The surface covered by this nanobody, on an odorant binding protein from Liriomyza, was largely helical, a patch of small and aliphatic side chains interspersed with lysines and hydroxyl groups. No measurement stood behind the structures or binding outcomes described here; all were computed predictions.

The target sequence was: MKFITFLLCAGAALAFVQCQDMPEKMKAIKEACQVESRASEDDIKAIAQGMPATSREGKCYHACFMKKLEVLSESGKLDAVKTKAFVSTLSQGNDLTTFMDIIDNCAPIEVEANHCEAASQYADCFTTMAKDKGVKLPRL

The starting nanobody was: QVQLQESGGGLVQAGGSLRLSCAASGSIPSDYFITWYRQAPGKQREWVATMSSDGSTFYASSVEGRFTLSRDNAKNTVYLQMNSLKPEDTAVYYCNLITEKGTYWGQGTQVTVSS

Residues were numbered sequentially along each chain, without an antibody numbering scheme. Initially, the binder's Phe33 in CDR1 lay against target Val81, Lys82 and Ala85, and its Ile98 in CDR3 against target Val81, Lys84, Ala85 and Met100. Framework residues extended the contact to target Ser88, Thr89, Gly93 and Leu96. Each round mutated the best design so far, called the reference.

In round 1, the T35S variant was compared with the starting design, and its predicted binding was worse. Thr35 in CDR1 had only grazed target Ser88, and the serine variant could not be placed reliably. So light a contact did not explain the cost of losing a methyl group. Threonine stayed.

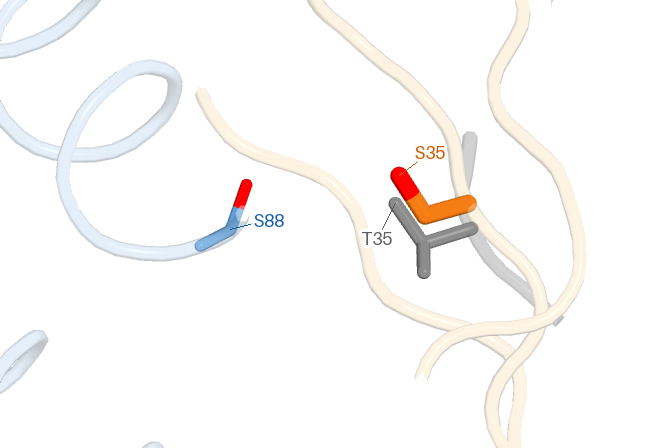
T35S is shown beside target Ser88, with the old side chain gray, the new one orange and target residues blue. In every panel, a dashed line is a polar contact in that particular model; the text follows the consensus of the predictions, so the two can differ.

The predicted outcome of T103Y, in round 2, was no real change in binding. Thr103 in CDR3 had brushed target Lys84 and Met100, whereas the larger tyrosine rested on Leu96 and Met100. The pose shifted, and binder Glu100 gained a backbone hydrogen bond to target Lys84. These contacts brought no net advantage, and the mutation was not kept.

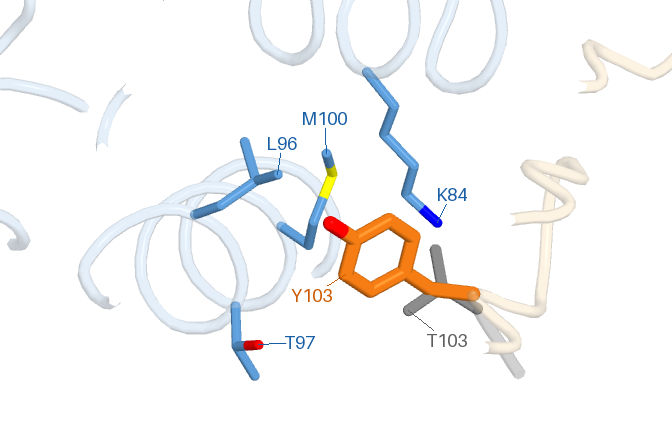
T103Y is shown with target Lys84, Leu96, Thr97 and Met100.

Round 3 tested F58L, which was predicted to bind more weakly than the reference. Phe58 in CDR2 had no persistent target contact in that model, and the leucine variant had no dependable pose, so the contacts left the loss unexplained. Phenylalanine was retained.

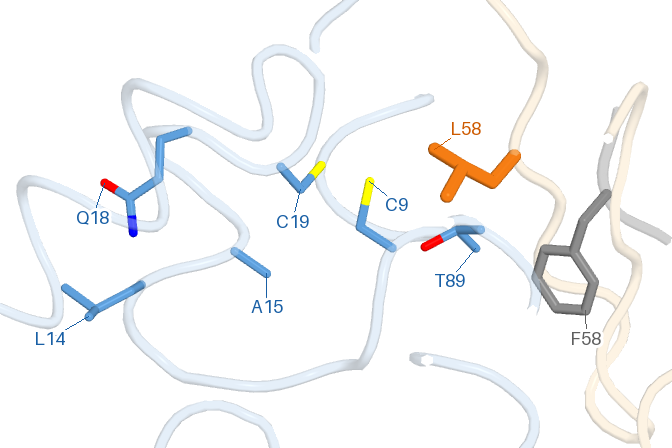
F58L is shown with target residues including Leu14, Ala15 and Gln18.

For D31Y, in round 4, the computed verdict was favorable. Asp31 in CDR1 had scarcely reached target Val81; tyrosine lay against both Val81 and Asp79 and hydrogen-bonded to the latter. Replacing a carboxylate near an acidic residue with a ring bearing a hydrogen-bond donor plausibly eased repulsion while adding packing. Elsewhere, binder Tyr59 gained a backbone hydrogen bond to target Gln18, and binder Thr103 settled against target Lys84. This variant became the reference.

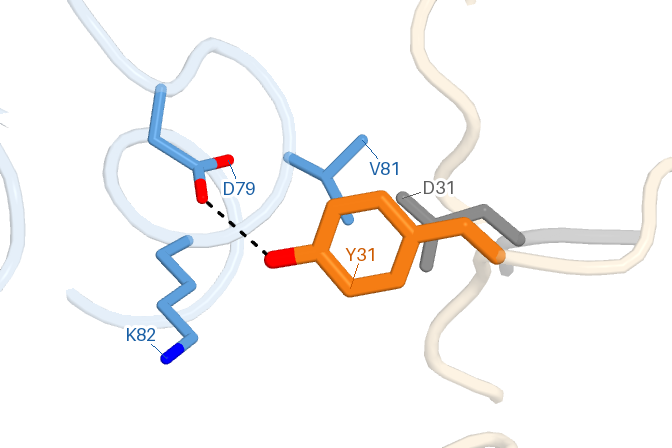
D31Y is shown with target Asp79, Val81 and Lys82.

Round 5 combined F33S and T50I, and predicted binding deteriorated sharply. Binder Phe33 had covered target Val81, Lys82 and Ala85, while Thr50 in CDR2 had only skimmed target Ser88. No reliable complex emerged, and the pair was dropped. Loss of the aromatic ring was a likely cause, although the two mutations were not separated.

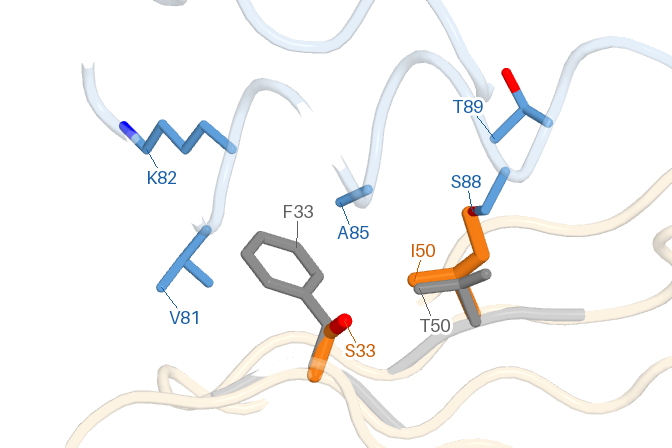
F33S and T50I are overlaid on the earlier pose, with target Val81, Lys82, Ala85 and Ser88.

As a result of Y32I, in round 6, much predicted affinity was lost. Tyr32 in CDR1 had made only marginal contact with target Val81, too little to explain the result, and the variant's placement was uncertain. The tyrosine, which was kept, may have supported the loop presenting its neighbors Tyr31 and Phe33.

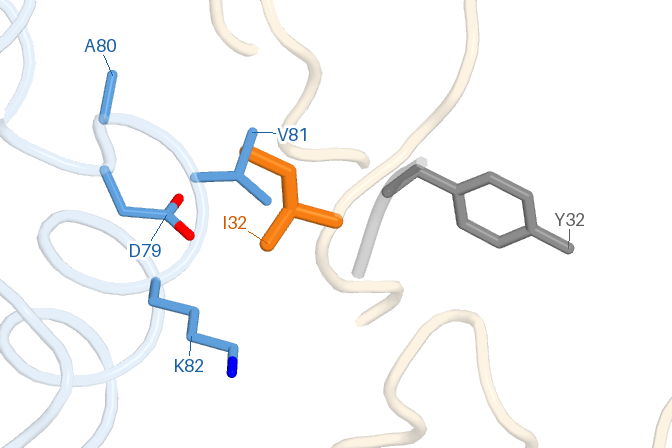
Y32I is overlaid on the earlier pose, with target Asp79, Ala80, Val81 and Lys82.

In round 7, G102D was set against the reference, and its modelled binding was equivalent. Gly102 in CDR3 had lightly touched target Lys84 and Asp104; aspartate made a backbone hydrogen bond to Lys84. Binder Thr103 meanwhile exchanged its packing against that lysine for a hydrogen bond. The changes apparently balanced, and glycine stayed.

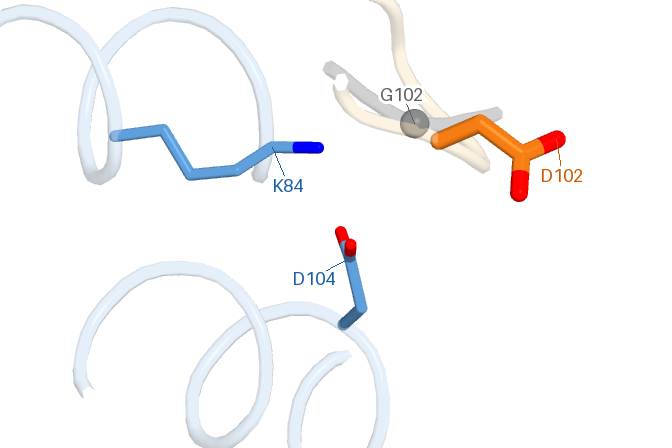
G102D is shown with target Lys84 and Asp104.

The outcome of T103W, in round 8, was a large loss of predicted binding. Binder Thr103 had rested against target Lys84 and Met100, and the tryptophan variant found no convincing pose. The indole may have been too bulky to accommodate; tyrosine had been tolerated, but in an earlier design and with a shifted pose. The reference stood.

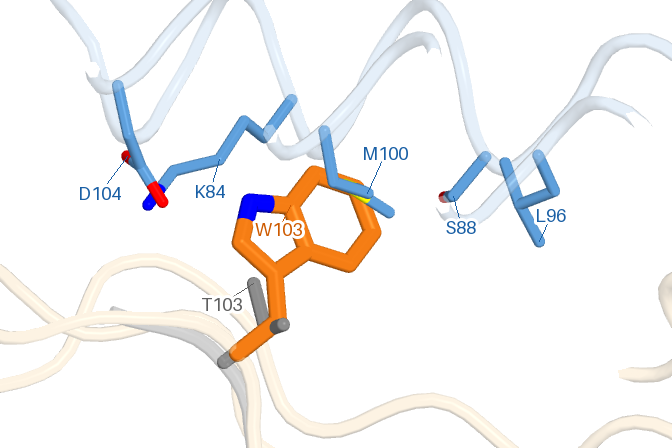
T103W is overlaid on the earlier pose, with target residues including Lys84, Leu96 and Met100.

Round 9 tested D54E with K101R, and this binder was predicted to bind more strongly than the reference. Neither position 54 in CDR2 nor position 101 in CDR3 held a consistent target contact before or after, and both mutations preserved charge. The contacts did not explain the gain, and neither mutation could be credited alone. Both were carried forward.

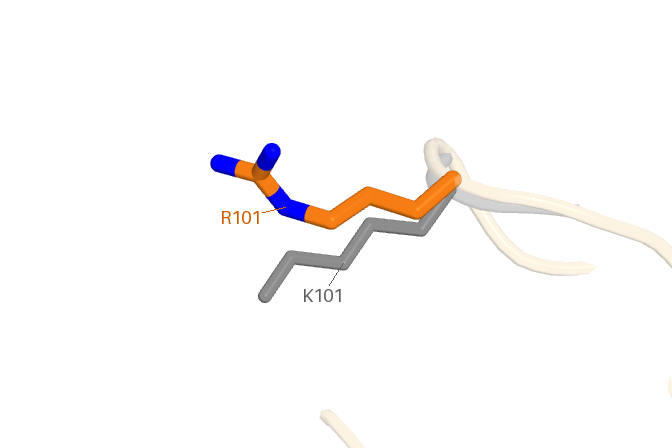
K101R is shown with no target residue near enough to be drawn.

For F58Y with T103W, in round 10, the computed verdict was strongly unfavorable. In the reference, binder Phe58 now lay on target Leu14 and Ala15, and binder Thr103 on target Lys84 and Met100. The variant could not be positioned with confidence and was discarded. Because T103W alone had already been very costly, the result said little about adding a hydroxyl at position 58.

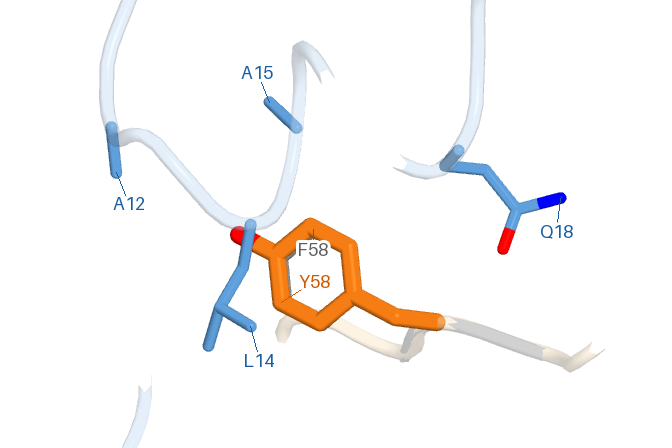
F58Y is overlaid on the earlier pose, with target Ala12, Leu14, Ala15 and Gln18.

With F33D, in round 11, predicted binding deteriorated severely. Binder Phe33 had contacted target Leu14, Val81, Lys82 and Ala85, and no trustworthy pose remained without it. A short, charged side chain was presumably a poor match for this largely nonpolar patch, despite the nearby lysine. Phenylalanine stayed.

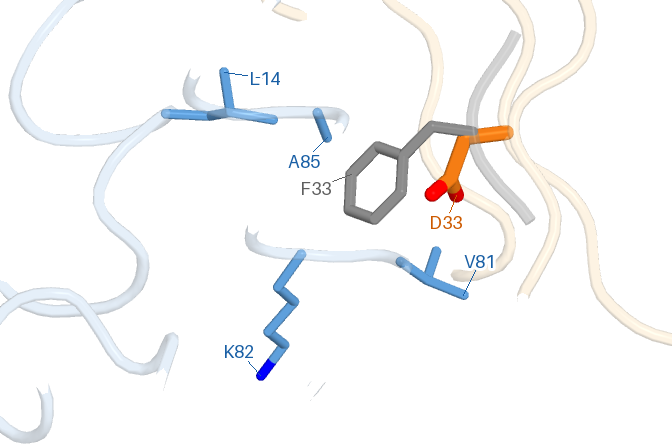
F33D is overlaid on the earlier pose, with target Leu14, Val81, Lys82 and Ala85.

As a result of T99V, in round 12, predicted affinity was gained. This CDR3 residue kept its backbone hydrogen bond to target Lys84, and binder Glu100 and Gly102 added their own backbone bonds to that lysine. Framework Tyr37 also gained a hydrogen bond to target Ser88. Valine preserved threonine's branched shape while replacing a hydroxyl with a methyl, and may have acted indirectly by favoring a loop conformation suited to the lysine. The variant became the reference.

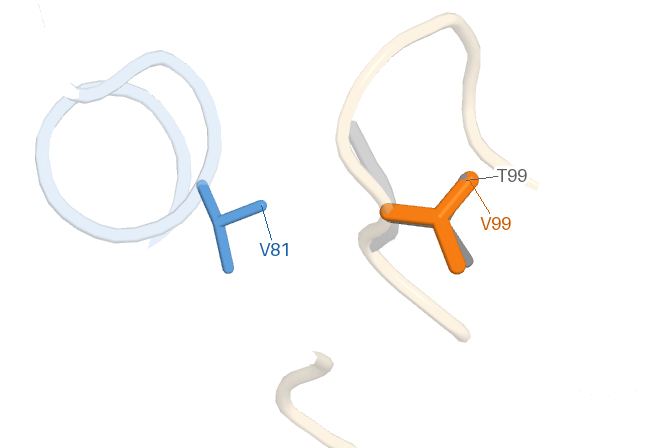
T99V is shown with target Val81.

In round 13, the variant carrying V99I and T103R was predicted to bind far worse than the reference. Binder Ile99 kept the backbone bond to target Lys84, but Glu100 in the same loop lost its own. Binder Arg103 retained contact with target Met100 and formed salt bridges to target Asp101 and Asp104, while giving up threonine's packing on Lys84. The new ion pairs apparently could not offset a looser fit around the lysine, though neither mutation was isolated. Both were rejected.

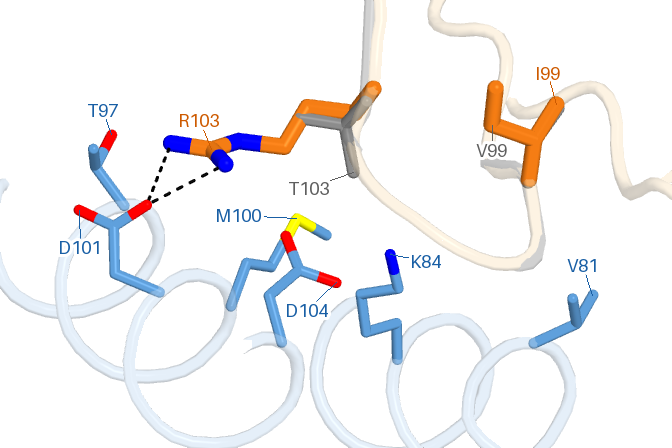
V99I and T103R are shown with target residues including Lys84, Met100, Asp101 and Asp104.

The outcome of Y32I with N96W, in round 14, was a steep fall in predicted binding. Binder Tyr32 had only just met target Val81, as had Asn96 in CDR3 with target Met100, and the variant had no well-defined pose. Y32I was already very damaging alone, so the tryptophan's effect remained unknown. Neither mutation was kept.

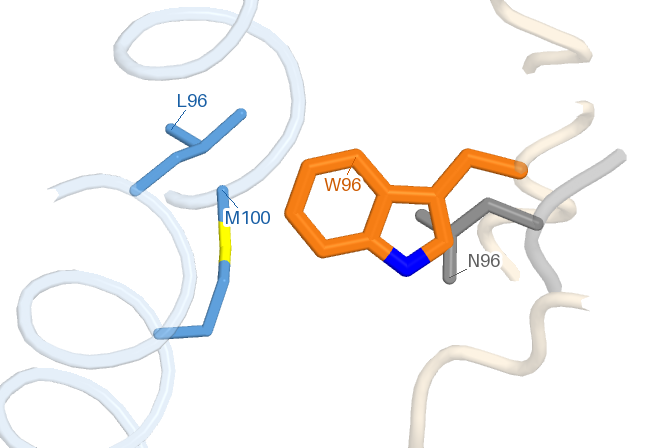
N96W is shown with target Leu96 and Met100.

Round 15 tested I98V with G102R, and this binder was expected to bind far more weakly than the reference. Binder Ile98 had nestled among target Val81, Lys84, Ala85 and Met100, while binder Gly102 had made backbone hydrogen bonds to target Lys84 and Asp104. The variant gave no reliable complex and was set aside. Valine may have underfilled the site, or arginine disturbed the loop; the pairing could not distinguish these.

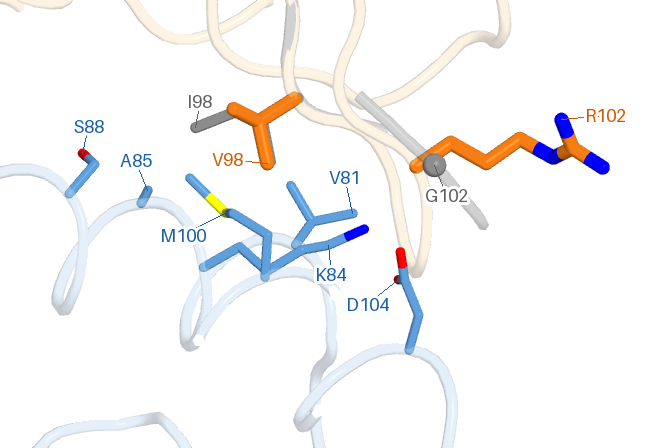
I98V and G102R are overlaid on the earlier pose, with target residues including Val81, Lys84, Met100 and Asp104.

The best design was that of round 12, carrying D31Y, D54E, T99V and K101R. Its interface was modelled with confidence, and its predicted binding was far better than the starting nanobody's.

Its sequence was: QVQLQESGGGLVQAGGSLRLSCAASGSIPSYYFITWYRQAPGKQREWVATMSSEGSTFYASSVEGRFTLSRDNAKNTVYLQMNSLKPEDTAVYYCNLIVERGTYWGQGTQVTVSS

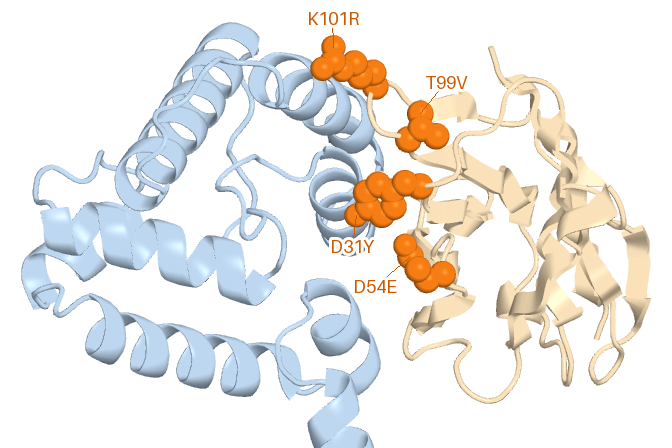
The final complex is shown with the target pale blue, the binder pale orange and side chains differing from the start as orange spheres.

The predictions favored a binder with aromatic side chains in CDR1: tyrosine at 31 to meet target Asp79 and Val81, phenylalanine at 33 over the patch around target Val81 and Ala85, and tyrosine retained at 32. In CDR3 they favored Ile98 for nonpolar packing, Val99 and a compact Thr103, with the backbone at 99, 100 and 102 hydrogen-bonding to target Lys84. Binder Phe58 covered target Leu14 and Ala15, binder Tyr59 and Glu64 bonded to target Gln18, and the framework aromatics Tyr37, Trp47 and Trp105, never varied, completed the interface.

The predictions disfavored aspartate at binder position 33, isoleucine at 32, leucine at 58, serine at 35 and tryptophan at 103. Arginine at 102 or 103 fared poorly too, though each was tried only in a pair. Overall, the models favored aromatic cover of the nonpolar surface and a close backbone fit around target Lys84 over added bulk or charge beside that lysine.